# Mutating a minibinder against mannose-1-phosphate guanylyltransferase 1

Target, from bacterial mannose-1-phosphate guanylyltransferase 1: MESSQNGIYLEVGKRPWGEYYVLQDEEYFKLKKIVVNPGQRLSYQYHFKRQEFWTVVKGNAVVTLEGEEHLLGYGESIFIPREAKHRIENRSSETLEFVEVQTGSYFGEDDIVRIEDDYQRD

Starting binder, 69 residues: QRYDAKELGLTEEELQFLDGIAQRQLHAAIVEYFRVGSVASLRRLNEALRAFGIIQQLLNDVEEEKARQ

The site was a largely hydrophobic face of the target's strands, including Phe29, Leu31, Phe53, Val57, Val99 and Val101, bordered by loops carrying Tyr28 and Tyr74. The binder covered it with two helices, contributing Leu26, His27, Ile30 and Phe34 from the first and Leu49 and Phe52 from the second. Its N-terminal loop lay against the target's Tyr28.

Every structure and binding effect described here was computed, not measured. Each step mutated the parent sequence, meaning the best design up to that point, and was compared with it.

## Step 1: Arg50 to Asp

Predicted binding after Arg50 to Asp was far better than that of the parent sequence. Arg50, in the second helix, had only grazed the target's Tyr28 and Phe29, and Asp made no lasting contact. The binder shifted, gaining contacts with the target's Thr55, Tyr74 and Phe29 while its N-terminal loop released Glu27 and Tyr28. The benefit may have come from this repositioning, since the new side chain offered no direct explanation. Asp50 was carried forward.

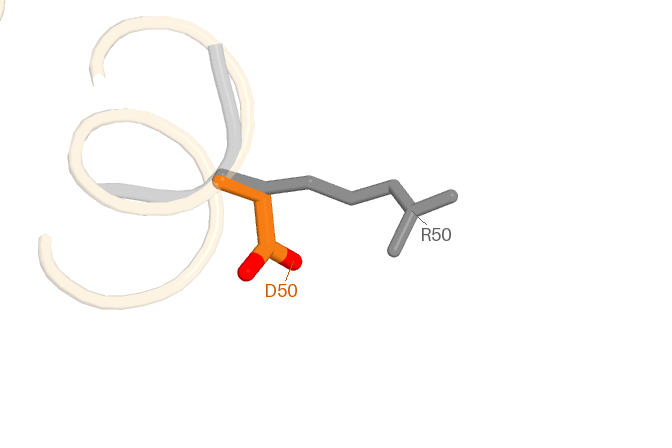
Arg50 to Asp, with the old binder laid onto the new pose; close-ups show old side chains in gray, new ones in orange and target residues in blue, though none is near enough here. Here and below, any dashes link polar atoms that lie close in one sampled model; some don't hold up in repeat predictions, and the text doesn't count them.

## Step 2: Leu42 to Ile

The Leu42 to Ile variant looked like a worse binder than its parent in the prediction. Leu42, in the second helix, had brushed the target's Met1, whereas Ile held no steady contact. So marginal a loss hardly explained the result. Leu42 stayed.

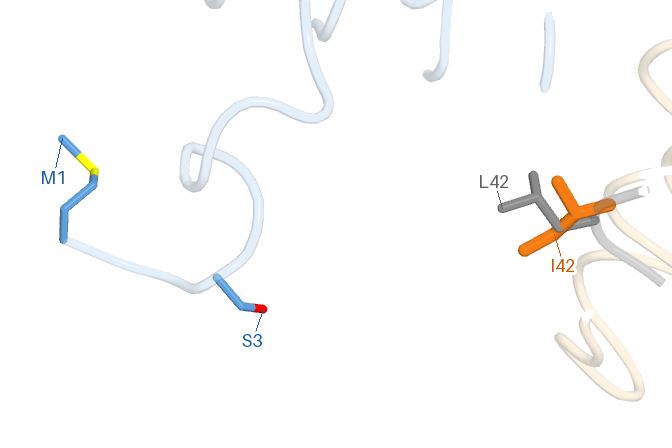
Leu42 to Ile, with the target's Met1 and Ser3.

## Step 3: Asn46 to Thr and Gly53 to Ala

The sequence containing Asn46 to Thr and Gly53 to Ala was predicted to bind much more loosely. In the second helix, position 46 exchanged a faint contact with the target's Met1 for one with Gln24. Ala53 pressed against the target's Tyr28 and Phe29, which Gly had only skimmed. The binder moved, gaining packing on Phe53 and Phe79 but losing its backbone hydrogen bonds to Tyr74. The added methyl group may have displaced the helix, but the mutations were not tested separately. Both were dropped.

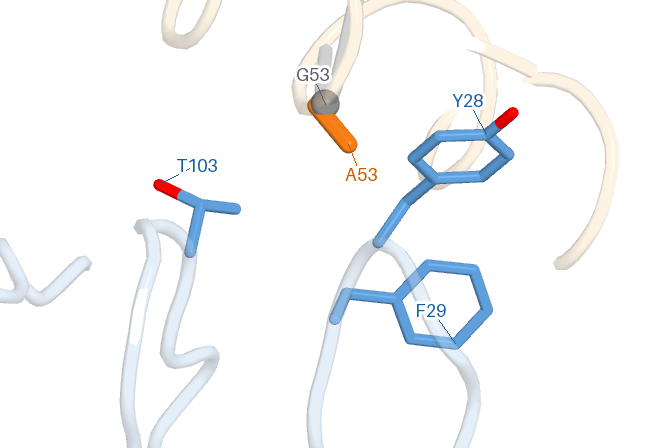
Gly53 to Ala, with the old binder laid onto the new pose and the target's Tyr28, Phe29 and Thr103.

## Step 4: Leu26 to Ala and Phe34 to Lys

Computed binding after Leu26 to Ala and Phe34 to Lys was far worse than the parent's, and the binder could not be placed with confidence. In the first helix, Leu26 had rested on the target's Val101, and Phe34 on Lys33, Val57 and Val99. Ala removed hydrophobic surface, while Lys would bring a positive charge near two valines and another lysine. Either could have been responsible, and neither was kept.

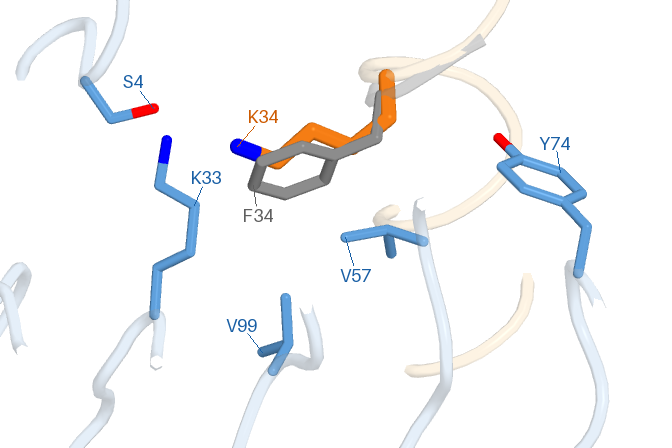
Phe34 to Lys, laid onto the earlier design's pose, with the target's Ser4, Lys33, Val57, Tyr74 and Val99.

## Step 5: Leu45 to Phe

The Leu45 to Phe variant looked like neither a better nor a worse binder in the model. Leu45, in the second helix, had packed against the target's Met1, and the ring met Leu31 instead. One hydrophobic contact apparently substituted for another. The parent was retained.

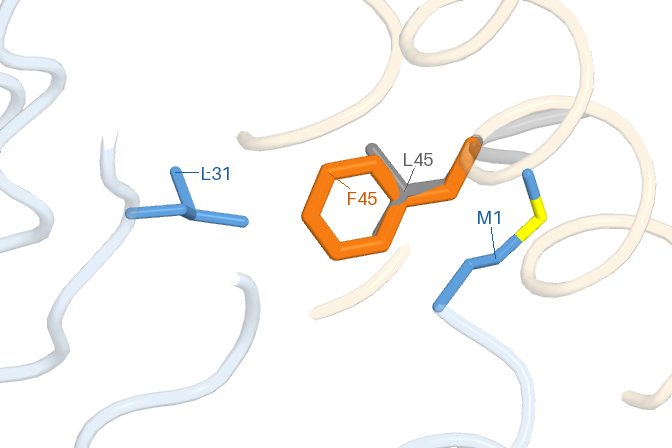
Leu45 to Phe, with the target's Met1 and Leu31.

## Step 6: Ile30 to Trp and Gln57 to Ile

The sequence containing Ile30 to Trp and Gln57 to Ile was expected to bind far more loosely, and it had no reliable bound position. The binder's Ile30 had sat against the target's Val99, and its Gln57, in the second helix, against Tyr28. A bulky indole may not have fitted between the first helix and the strands, although Ile57 could also have contributed. Both mutations were discarded.

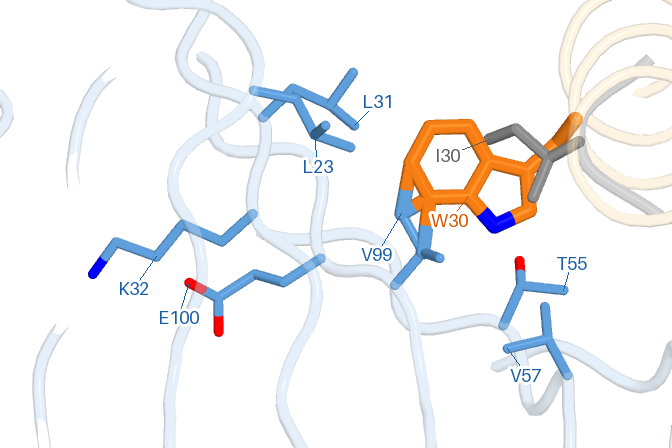
Ile30 to Trp, with the target's Leu23, Leu31, Lys32, Thr55, Val57, Val99 and Glu100.

## Step 7: Phe34 to Gln

Predicted binding after Phe34 to Gln was far worse than that of the parent sequence, again without a dependable placement. This time position 34 changed alone. Gln carries no charge, so the likely problem was the loss of a broad nonpolar ring over the target's Val57, Val99 and Lys33, a loss shared by the Lys variant. Phe34 remained.

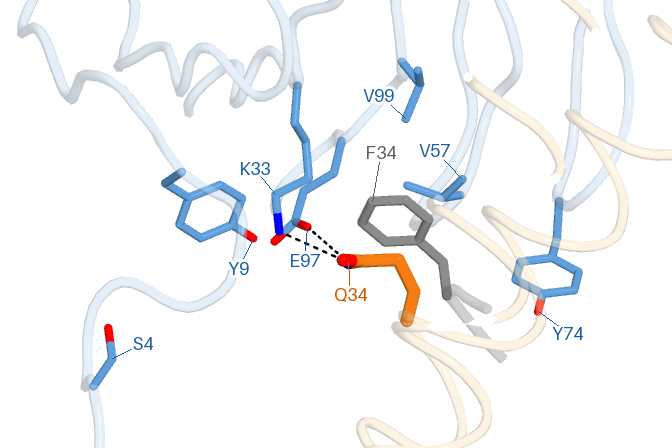
Phe34 to Gln, with the target's Ser4, Tyr9, Lys33, Val57, Tyr74, Glu97 and Val99.

## Step 8: Phe52 to Tyr

The Phe52 to Tyr variant looked like a much worse binder in the prediction. The second-helix ring kept its contacts with the target's Val101 and Thr103 but exchanged Phe29 for Phe53. The binder shifted, recovering N-terminal contacts with Tyr28 and losing those with Thr55 and Tyr74. The added hydroxyl may have suited this parent's arrangement poorly. Phe52 was kept.

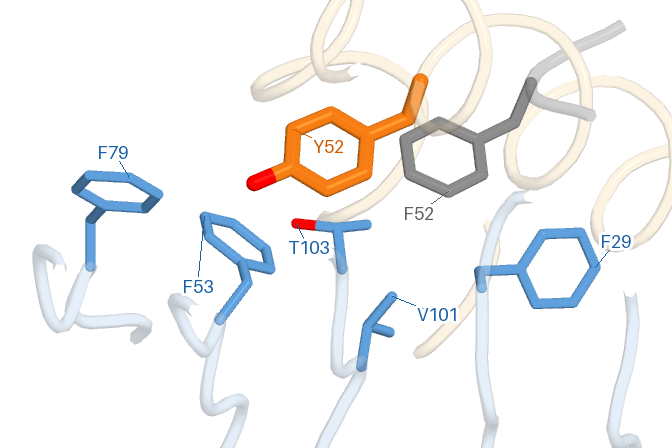
Phe52 to Tyr, with the target's Phe29, Phe53, Phe79, Val101 and Thr103.

## Step 9: Glu7 to Ala

The sequence containing Glu7 to Ala bound with about unchanged predicted tightness. Neither side chain, in the binder's N-terminal loop, made steady contact with the target, so there was probably little to gain or lose. The mutation was not adopted.

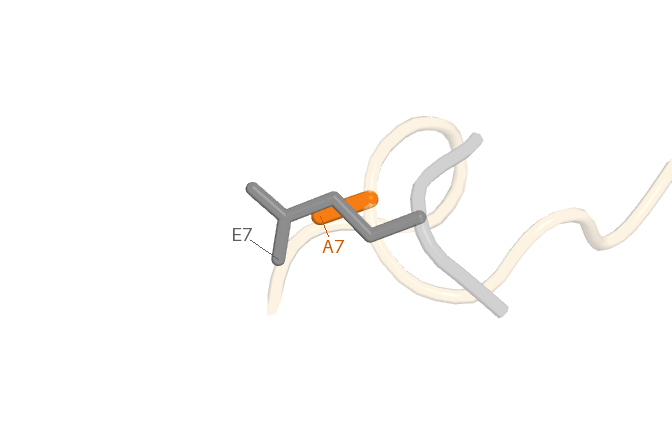
Glu7 to Ala, with no target residue near enough to be drawn.

## Step 10: His27 to Ala

Modelled binding after His27 to Ala was better than that of the parent sequence. His27 had packed on the target's Thr55 and hydrogen-bonded to the backbone of Gly75. Ala gave up both and met the target's Phe53, as did the binder's Leu26 when the complex rearranged. The N-terminal backbone regained hydrogen bonds to Tyr28, while those to Tyr74 disappeared.

A small side chain plausibly let the first helix settle against the target's Phe53, and that fit may have outweighed the lost hydrogen bonds. Ala27 joined Asp50 in the parent sequence.

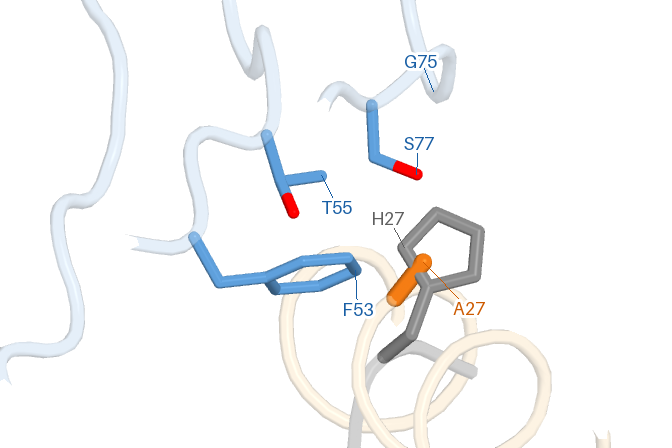
His27 to Ala, with the target's Phe53, Thr55, Gly75 and Ser77.

## Step 11: Phe52 to Tyr with Ala27 present

The Phe52 to Tyr variant now looked about as good as its parent in the prediction. Tyr kept the packing on the target's Phe53, Val101 and Thr103, losing only Phe79. In step 8 this mutation had moved the ring onto Phe53, but here it already lay there, which may explain the tolerance. Phe52 stayed.

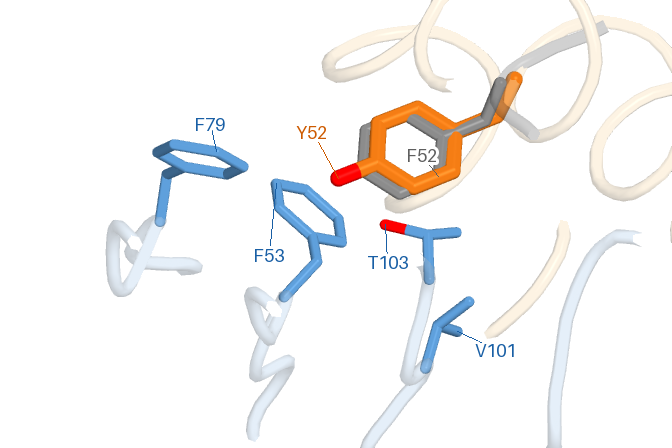
Phe52 to Tyr, with the target's Phe53, Phe79, Val101 and Thr103.

## Step 12: Leu45 to Val

The sequence containing Leu45 to Val was predicted to bind much more loosely. Leu45 had just reached the target's Leu31, and Val did not. The binder also lost its N-terminal hydrogen bonds to Tyr28 and the packing of its Leu26 on Val101. Since Phe had been tolerated, this position may need a long hydrophobic side chain; Val is short and, being beta-branched, less suited to a helix. Leu45 was retained.

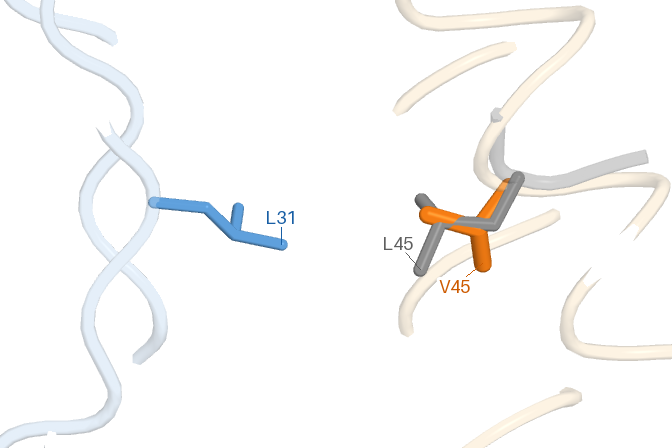
Leu45 to Val, with the target's Leu31.

## Step 13: Ala27 to Leu and Gln57 to Glu

Computed binding after Ala27 to Leu and Gln57 to Glu was far worse than the parent's. Leu27 kept contact with the target's Phe53 and added Thr55, while the binder's Glu57 lay against Tyr28 as Gln had. Crowding at position 27 would agree with the advantage of Ala over His, but the new charge could also have mattered. Neither mutation went forward.

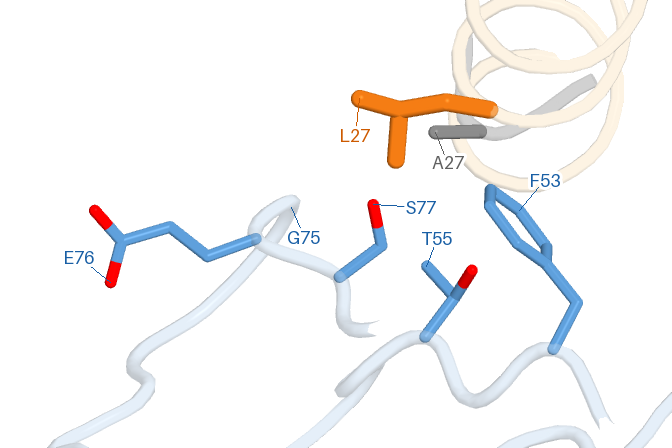
Ala27 to Leu, with the target's Phe53, Thr55, Gly75, Glu76 and Ser77.

## Step 14: Leu49 to Ile and Asp50 to Met

The variant with Leu49 to Ile and Asp50 to Met looked neither better nor worse in the model. Ile49 kept the target's Phe29 and Val101 but lost Leu31. Met50 packed on Tyr28, where Asp had only brushed Phe29. Elsewhere, new contacts with the target's Phe53, Gln51 and Arg82 appeared to offset losses at Val101 and the Tyr28 hydrogen bond from the binder's Arg2. The parent was unchanged.

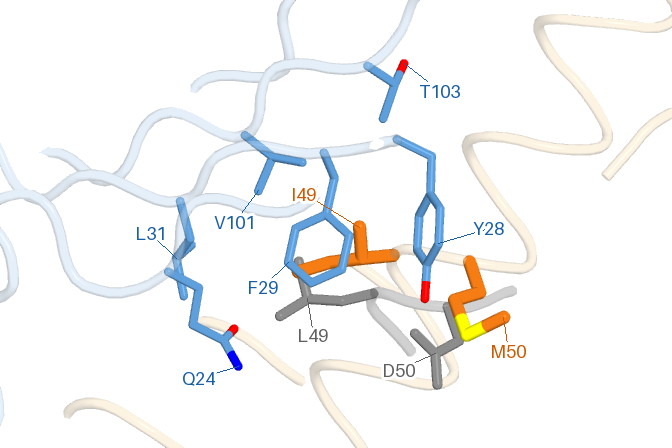
Leu49 to Ile and Asp50 to Met, with the target's Gln24, Tyr28, Phe29, Leu31, Val101 and Thr103.

## Step 15: Asp50 to Arg and Glu64 to Asp

The sequence containing Asp50 to Arg and Glu64 to Asp was predicted to bind more tightly. Arg50 lightly touched the target's Tyr28 and Phe29. Late in the second helix, Asp64 formed a salt bridge with the target's Arg82, whereas Glu64 had had no steady partner. The binder's Glu63 also paired with Arg82 and its Asn60 hydrogen-bonded to it, although its Arg2 lost a backbone hydrogen bond to Tyr28.

This polar cluster was a plausible source of the gain, but neither mutation was isolated. Both were carried forward, reversing step 1 and suggesting that Asp50 had helped only in context.

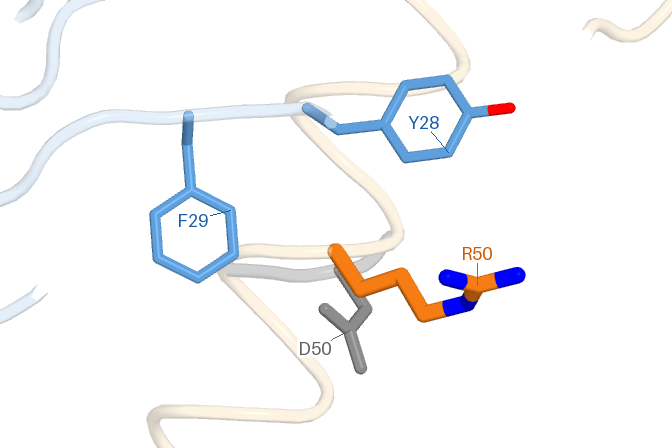
Asp50 to Arg, with the target's Tyr28 and Phe29.

## Step 16: Leu42 to Ile with Ala27 and Asp64 present

Predicted binding after Leu42 to Ile was on par with that of the parent sequence. Ile lost only fleeting contacts with the target's Glu2 and Gln24. The contacts did not show why the same mutation had been costly in step 2. Leu42 was kept.

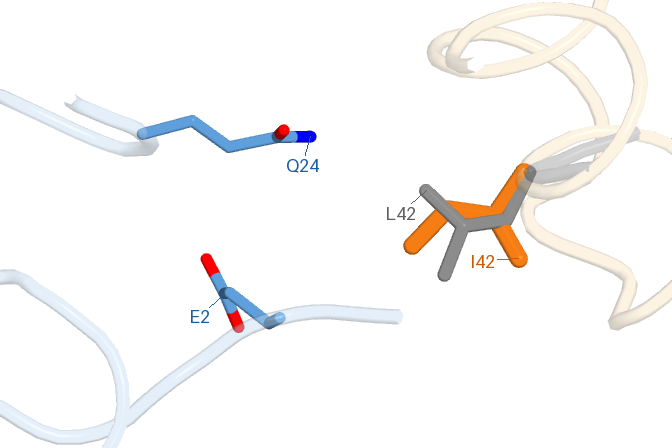
Leu42 to Ile, with the target's Glu2 and Gln24.

## Step 17: Arg35 to Glu

The Arg35 to Glu variant looked like neither a better nor a worse binder in the prediction. Arg35, in the first helix, had skimmed the target's Tyr74, and Glu hydrogen-bonded to it, while the binder's Gln57 lost its packing on Tyr28. Hydrogen bonds at an interface's edge compete with water and often add little. Arg35 remained.

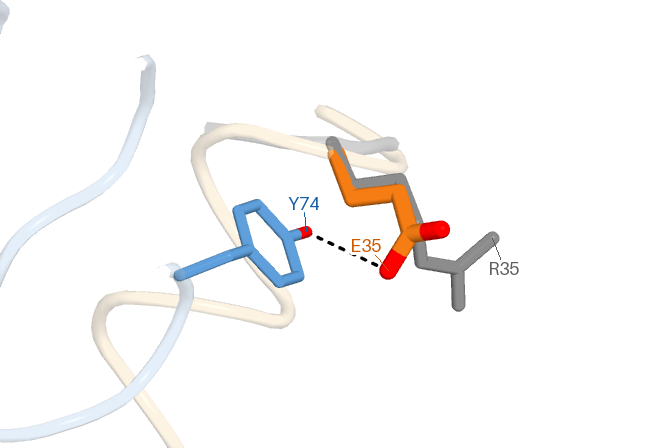
Arg35 to Glu, with the target's Tyr74.

## What the predictions favored

The best design came from step 15: QRYDAKELGLTEEELQFLDGIAQRQLAAAIVEYFRVGSVASLRRLNEALRAFGIIQQLLNDVEDEKARQ

It differed from the start only by His27 to Ala and Glu64 to Asp. It was predicted to bind far better, with a confidently modelled interface.

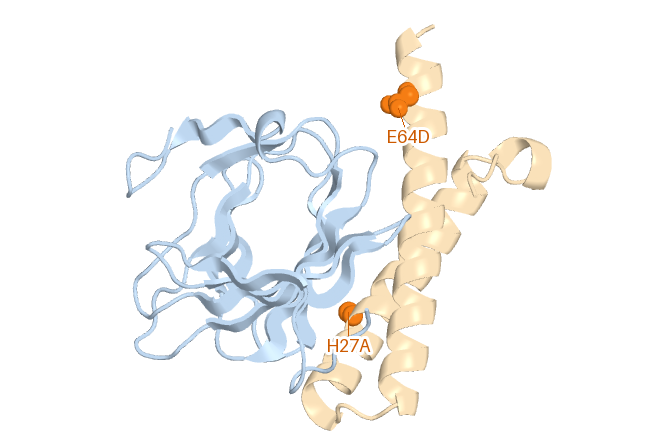
The final complex, with the target pale blue, the binder pale orange and side chains that differ from the start as orange spheres.

The predictions favored a close hydrophobic fit across the target's strands. The clearest requirement was the binder's Phe34, over the target's Leu23, Lys33, Val57 and Val99. The binder's Leu26, Ile30 and Leu49 supplied aliphatic packing, though none was mutated alone, and its Phe52 covered the target's Phe53, Phe79, Val101 and Thr103. Binder position 27 did best with a small side chain, and position 45 with Leu or Phe. At the edge, the best design offered Asn60, Glu63 and Asp64 to the target's Arg82.

The predictions argued against polar residues at binder position 34 and a short, branched one at 45. Added bulk at 27, 30 or 53 was also suspect, though only tested in paired mutations. Positions 42, 50 and 52 responded differently in different parents, so their mutations were best judged afresh whenever the parent changed.